# Fitting a minibinder to a CMP/dCMP-type deaminase domain-containing protein

The binder covers a surface made mostly of β-strands and loops on its target, a CMP/dCMP-type deaminase domain-containing protein. The strands there are rich in small and nonpolar residues, while the loops carry several charges.

Target sequence: MTSTSRRRVGAVLYNKNKVVATATNIETKSHPLQAYFAERVGLGEKIYLHAEIAALIKCKQECDTIVVARVNAQDKLRMAKPCPICELALKEAGVSNIYYTTNEH

Starting binder, a helical design of 85 residues: MDYRIEVIVAGIYIAFGQFDKAERLRNELLREVRGSKNARRALENVREALRATREEAEEDPDYEPGYLTDRAIRSVRRYLRAANN

Computed backbone of the complex, before any changes:
Amino acid sequence: MTSTSRRRVGAVLYNKNKVVATATNIETKSHPLQAYFAERVGLGEKIYLHAEIAALIKCKQECDTIVVARVNAQDKLRMAKPCPICELALKEAGVSNIYYTTNEH
Amino acid sequence: MDYRIEVIVAGIYIAFGQFDKAERLRNELLREVRGSKNARRALENVREALRATREEAEEDPDYEPGYLTDRAIRSVRRYLRAANN
Repeated sequence: MTSTSRRRVGAVLYNKNKVVATATNIETKSHPLQAYFAERVGLGEKIYLHAEIAALIKCKQECDTIVVARVNAQDKLRMAKPCPICELALKEAGVSNIYYTTNEH
Repeated sequence: MDYRIEVIVAGIYIAFGQFDKAERLRNELLREVRGSKNARRALENVREALRATREEAEEDPDYEPGYLTDRAIRSVRRYLRAANN
């Protein structure tokens, strides 16, 4: 198996069908916003940016919808339901429509 | 064609760093949604997101694009269609 890509989860934030931010997980960078929400849900060690929070950081306007996609090394879709850290962050940002990939058989 | 689903697909291409695929999809949609103000506005926003993300990738020495096949995108489209029903 070859080395896997570090960018396996992608998130897109929308407001009324307008793309307002995109991001992937960033395994090499921590961020205070990631750490803040991680601590609030009892997962304070998870400091590296998740795709959802990286997208929220870039979003300078209202967003009502997020779509999250995860792909494994075999190009199959995998479960991308936001973890508790990102779920809290999305709720507080006012994102009410959450779509995500599920495991592909 | 549901341009809203295709705008989401374009956003996913951009998020994974598949900029050429996002651009080709946007150009195809522009030809197909003539006369729709909302679709053209959405596609202009895709263009701006593409530009901004490409610039970020160029400025990040550790950037590595994700891999996303046509098969994976077909599965994403299928999921999104089902989610809208």

All structures and binding changes described here are computational predictions rather than experimental observations. Each step compares a variant with the working design, the best-ranked binder up to that point. Mutations are always in the binder.

## Step 1: F16R

The starting design has no reliable placement on the target, so the contacts of F16, in helix 1, are unknown. What happens when arginine replaces it?

The variant is predicted to bind more weakly and is dropped. Its placement is also uncertain, so contacts cannot explain the result.

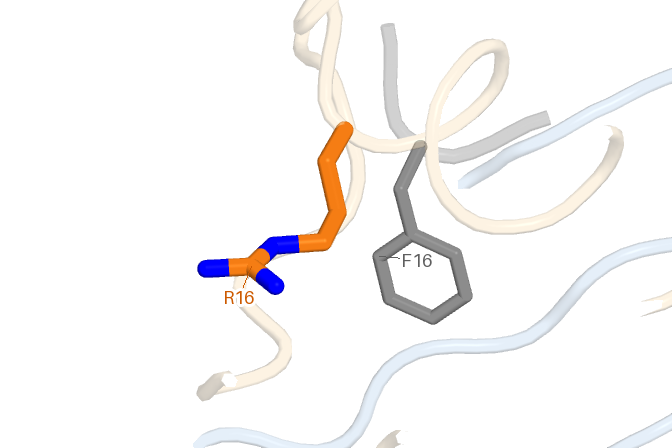
F16R, with the old binder overlaid on the new pose: the old side chain is gray, the new one orange, and target residues, blue elsewhere, are too distant to appear. Throughout, dashed lines are the polar contacts of just the one model drawn; only those that persist from model to model count as bonds in the text.

## Step 2: A49E

A49, in helix 3, likewise has no known partners. What does glutamate do here?

Predicted binding tightens, and A49E enters the working design. E49 rests against target V19, A21 and T22, hydrogen-bonds to T22's backbone and side chain, and forms a salt bridge with target K58. These polar contacts, impossible for a methyl group, probably help anchor the binder.

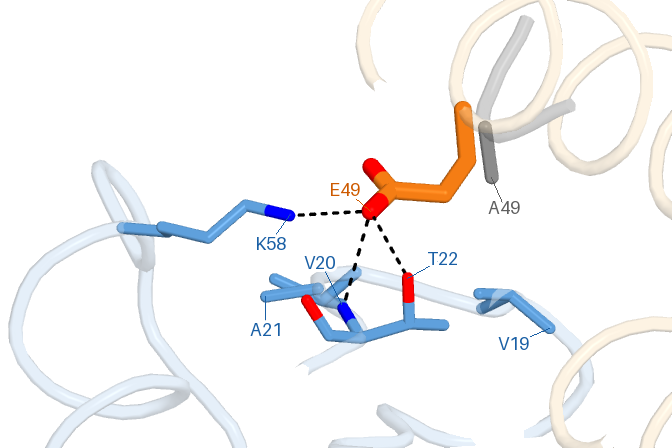
A49E with target V19, V20, A21, T22 and K58.

## Step 3: G11M

G11, in helix 1, grazes target V12 and T22. How does methionine compare?

It is predicted to bind far more weakly, and G11 stays. The binder no longer has a dependable placement, perhaps because the helix lies too near the strands to admit a long side chain.

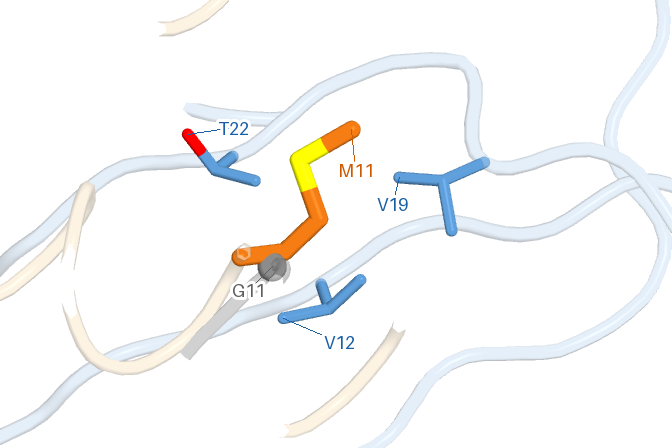
G11M with target V12, V19 and T22.

## Step 4: N45S

N45, in helix 3, lies against target K18. What follows from shortening it to serine?

The variant is predicted to bind much more tightly and becomes the working design. S45 keeps the K18 contact, adds target V19 and hydrogen-bonds to its backbone. The short side chain seems to place its hydroxyl well, outweighing losses elsewhere: binder R4's hydrogen bond to target N17 and binder F16's contact with target R7.

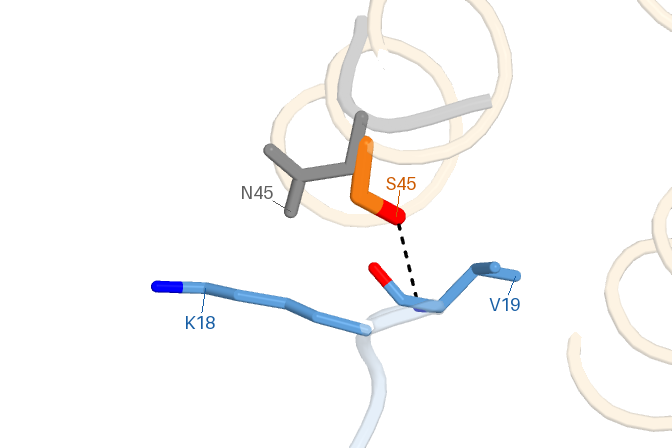
N45S with target K18 and V19.

## Step 5: G11R/G66V

G11 skims target V12 and T22, while G66, in a loop, has no lasting partner. What if they become arginine and valine?

Much weaker binding is predicted, so both glycines remain. The placement becomes uncertain, as with G11M. Crowding at position 11 would fit both results, though valine could also strain the loop.

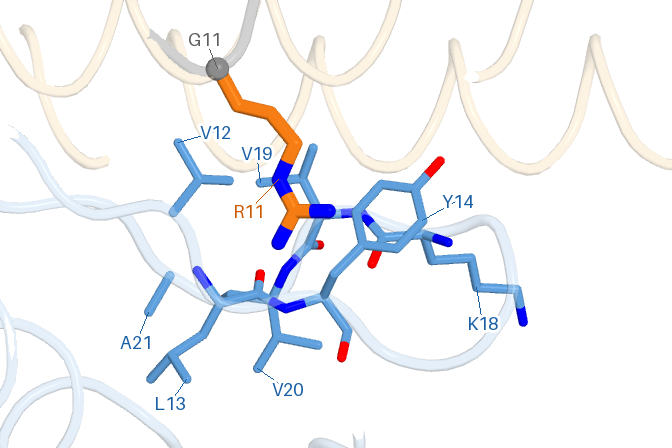
G11R overlaid on the earlier design's pose, with target V12 to Y14 and K18 to A21.

## Step 6: E49F/Y67R

E49 bonds with target T22 and K58, and the binder's loop residue Y67 brushes target R8. How do phenylalanine and arginine fare in their places?

The pair is predicted to bind far more weakly and is discarded. F49 contacts target V19, V20 and A21 without polar bonds, while R67 forms a salt bridge with target D75. Losing glutamate's bonds may contribute, but either mutation could be responsible.

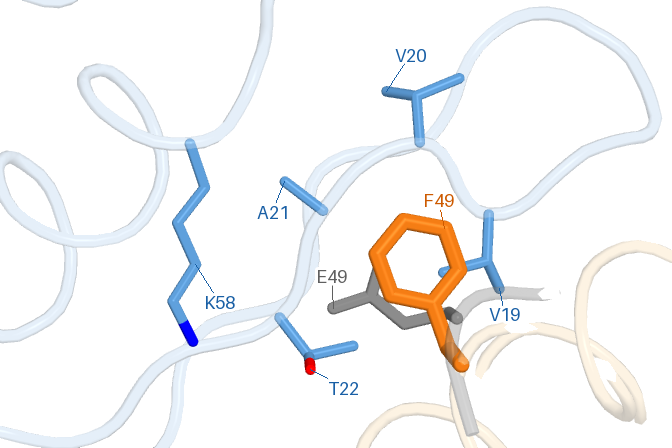
E49F with target V19 to T22 and K58.

## Step 7: R41D/Y79Q

R41, in helix 3, just reaches target K18. Y79, in helix 4, leans on target Y100 and T101 and hydrogen-bonds to Y100's backbone. What do aspartate and glutamine bring?

This variant is predicted to bind more tightly, and both mutations carry forward. D41 still only grazes K18. Q79 contacts target L77 and hydrogen-bonds to the backbone and side chain of target T102. Target D75 also gains a hydrogen bond from binder T69 and a salt bridge from binder R71. The new polar network may help, as may a negative charge near K18, but their effects cannot be separated.

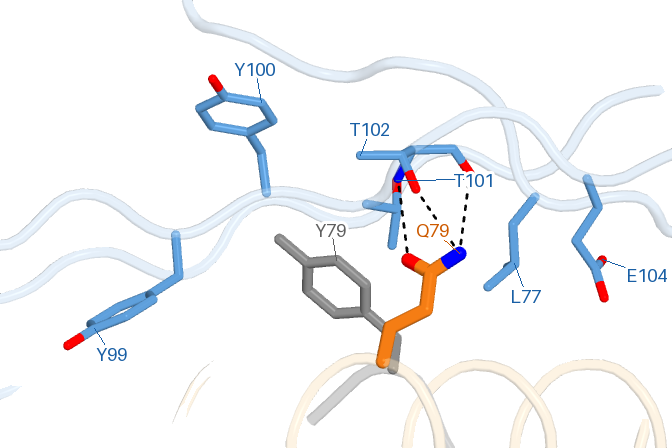
Y79Q with target L77, Y99 to T102 and E104.

## Step 8: E49Q/A72M

E49 engages target T22 and K58, while A72, in helix 4, lightly touches target D75 and L77. What comes of a neutral amide at 49 and methionine at 72?

Predicted binding is about the same, and the working design stands. Q49 touches only target V19, and binder T69 and R71 lose their side-chain bonds to target D75. M72 nestles against target V71, D75 and L77, and other binder residues reach target M1 and R7. The added packing may offset the polar losses.

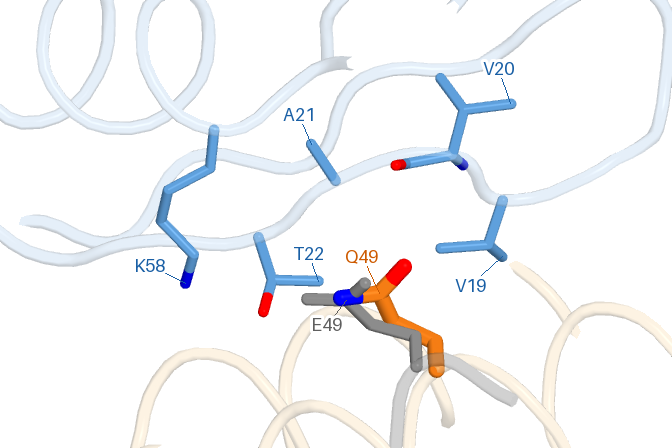
E49Q with target V19 to T22 and K58.

## Step 9: A83I

A83, in helix 4, makes no consistent target contact. Does isoleucine change anything?

The variant is predicted to bind about as tightly and is not kept. I83 reaches target Y99, but this contact near the binder's end apparently adds little.

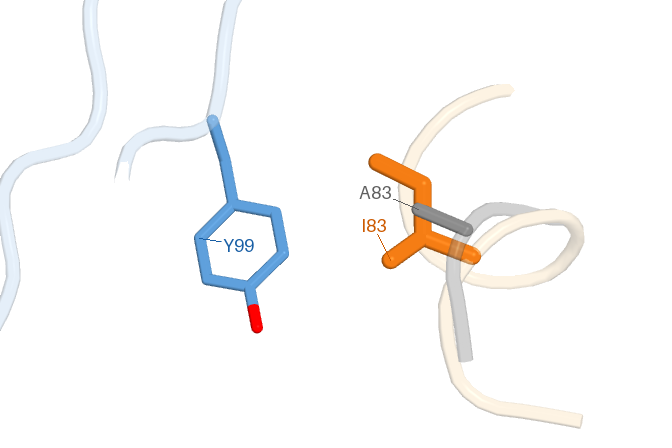
A83I with target Y99.

## Step 10: S45N

S45 contacts target K18 and V19 and hydrogen-bonds to V19's backbone. How does asparagine behave in the present working design?

Binding is predicted to weaken, so serine stays. N45 touches only K18, and binder R71 loses its salt bridge to target D75. Together with step 4, this suggests that engaging V19 matters.

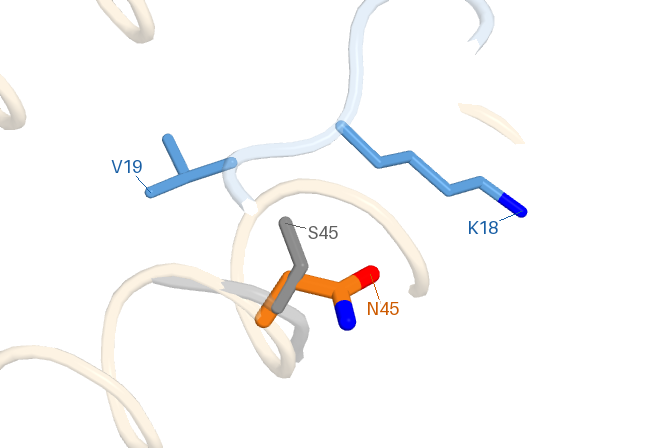
S45N with target K18 and V19.

## Step 11: A15R

A15, in helix 1, faintly contacts target G10, A11 and T22 to T24. What is the effect of arginine?

The variant is predicted to bind much more weakly and is set aside. R15 presses on target G10 and T22 to T24 and hydrogen-bonds to T22, but sits near the positive target K58. Binder I14 loses target T22, and binder F16 loses target V9. Its bulk probably displaces these neighbours, with repulsion a possible further cost.

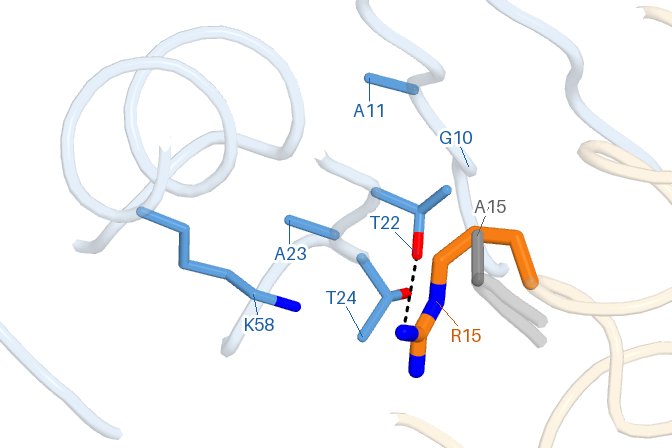
A15R with target G10, A11, T22 to T24 and K58.

## Step 12: S45Q/E49Y

S45 bonds to target V19's backbone, and E49 to target T22 and K58. Where do glutamine and tyrosine leave the design?

Weaker binding is predicted, and neither is adopted. Q45 preserves serine's contacts. Y49 retains glutamate's packing and its bond to T22's backbone, but loses T22's side-chain bond and the K58 salt bridge. That points toward position 49, although a cost from the more flexible Q45 remains possible.

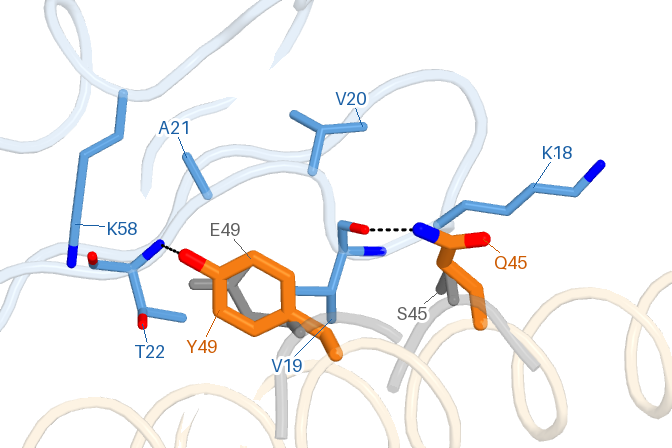
S45Q/E49Y with target K18 to T22 and K58.

## Step 13: A15K

A15 sits lightly over target G10, A11 and T22 to T24. How does a flexible lysine do there?

Predicted binding falls sharply, and alanine remains. K15 meets target G10, A23 and T24. Binder F16 trades target V9 and G10 for V71, and binder I14 loses target T22, again suggesting that a long side chain unseats helix 1.

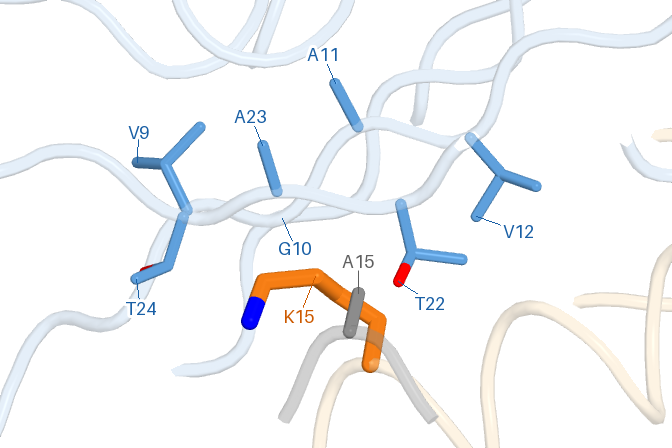
A15K with target V9 to V12 and T22 to T24.

## Step 14: A72N

A72 has only glancing contact with target D75 and L77. What does a polar asparagine do?

Predicted binding hardly moves, so A72 is retained. N72 touches L77 and hydrogen-bonds to D75's backbone and target E104. Binder T69 and R71 lose their bonds to D75, so one set of interactions seems to replace another.

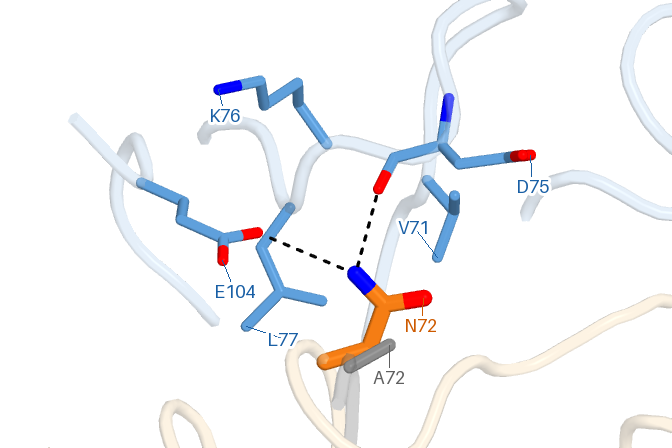
A72N with target V71, D75, K76, L77 and E104.

## Step 15: V76R

V76, in helix 4, rests on target L77. What if it becomes arginine?

The two designs are predicted to bind similarly, and valine stays. R76 keeps the L77 contact, plausibly through its hydrocarbon stem, and reaches target T101. That gain may be cancelled by the loss of binder R78's salt bridge to target E104.

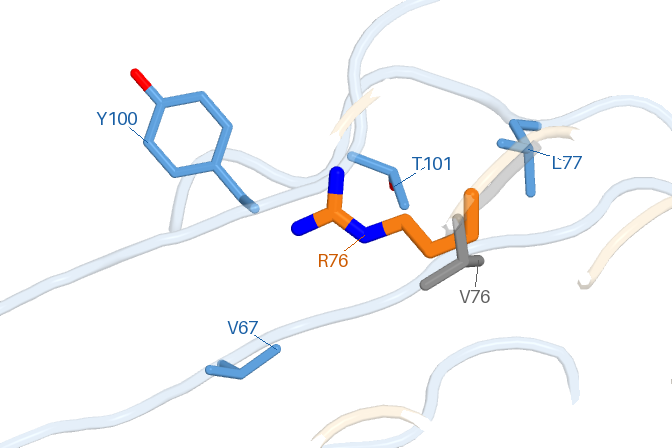
V76R with target V67, L77, Y100 and T101.

## Step 16: F16E/R71K

F16 covers target R8, V9 and G10. R71, in helix 4, forms salt bridges with target D75 and E104 and hydrogen-bonds to D75's backbone. How do glutamate and lysine compare?

The variant is predicted to bind more weakly and is not carried forward. E16 hydrogen-bonds to G10's backbone but lacks the ring's packing. K71 loses arginine's bonds while staying near the positive target K76. Either loss could explain the decline.

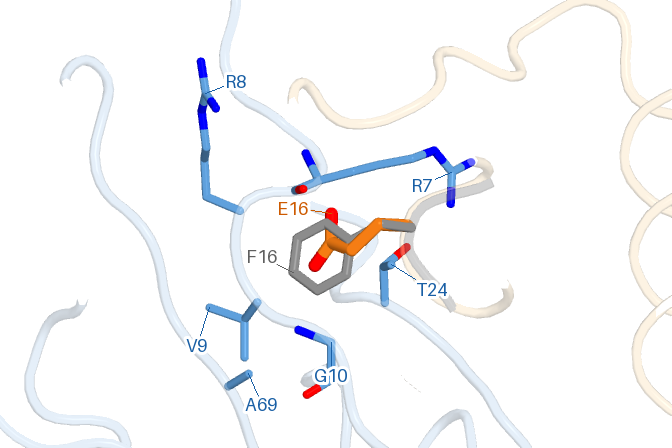
F16E with target R7 to G10, T24 and A69.

## Step 17: E49H

E49 lies along target V19, A21 and T22, bonding with T22 and K58. What does histidine do on its own?

The prediction is weaker binding, so glutamate stays. H49 contacts target V19 and V20 and hydrogen-bonds to V19's backbone, leaving T22 and K58. Some helix 4 contacts also shift. This single mutation supports a role for glutamate's polar bonds, though step 8 suggests their loss can be tolerated in another setting.

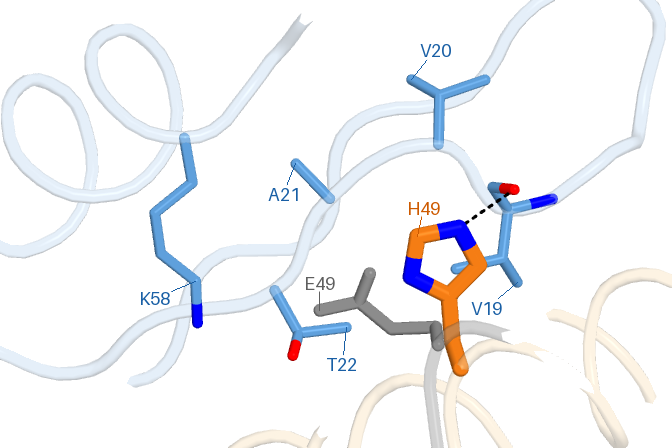
E49H with target V19 to T22 and K58.

## Step 18: A15L

A15 just meets target G10, A11 and T22 to T24. How does an uncharged leucine fare?

It is predicted to bind far more weakly, and A15 is kept. L15 contacts target G10 to V12, A23 and T24, but binder I12, I14 and F16 lose target A69, T22 and V9, respectively. Since leucine, lysine and arginine all disturb their neighbours, size is the likely common cause.

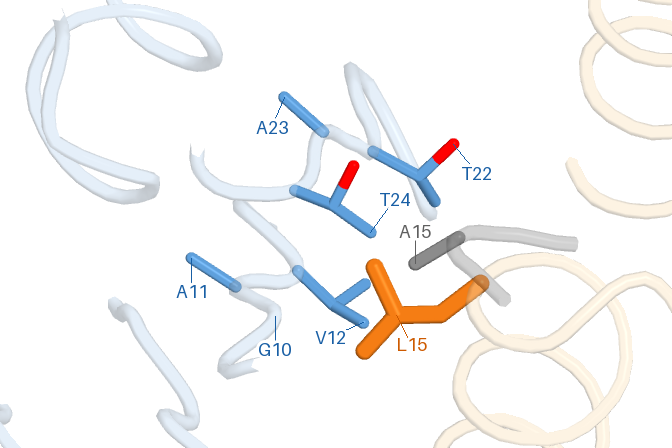
A15L with target G10 to V12 and T22 to T24.

## The final design

The best design overall is R41D/N45S/A49E/Y79Q, from step 7. It is predicted to bind much more tightly than the start, and its interface is modelled with confidence.

Final sequence: MDYRIEVIVAGIYIAFGQFDKAERLRNELLREVRGSKNARDALESVREELRATREEAEEDPDYEPGYLTDRAIRSVRRQLRAANN

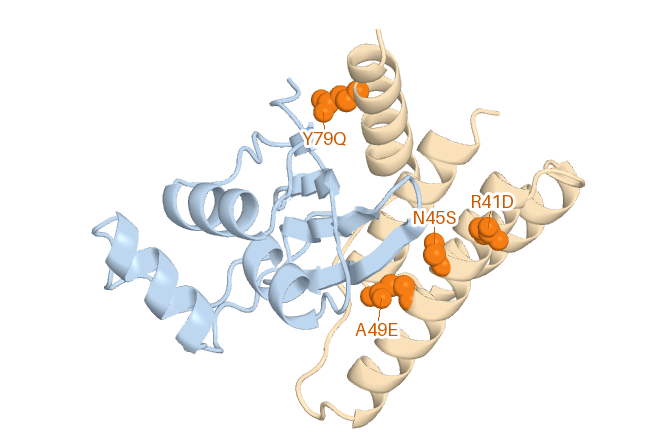
The final complex, with the target pale blue, the binder pale orange and side chains that differ from the start as orange spheres.

## What this target wants from a binder

On helix 1, the predictions favor nonpolar packing by I8, I12, I14 and F16, with very small residues where the helix approaches the target's strands: glycine at 11 and alanine at 15. On helix 3, they favor serine at 45, bonded to target V19's backbone, and glutamate at 49, linking target T22 and K58.

On helix 4, the favored design pairs R71 with target D75 and E104, and Q79 with target T102, although neither position is mutated alone. Positions 72, 76 and 83 tolerate the substitutions tried, but their added contacts bring no clear predicted gain.

The predictions argue most strongly against bulk at 11 and 15. They also discourage a charged residue at 16, asparagine at 45 and aromatic rings at 49, as well as any new contact that pushes neighbouring helix 1 residues off the target.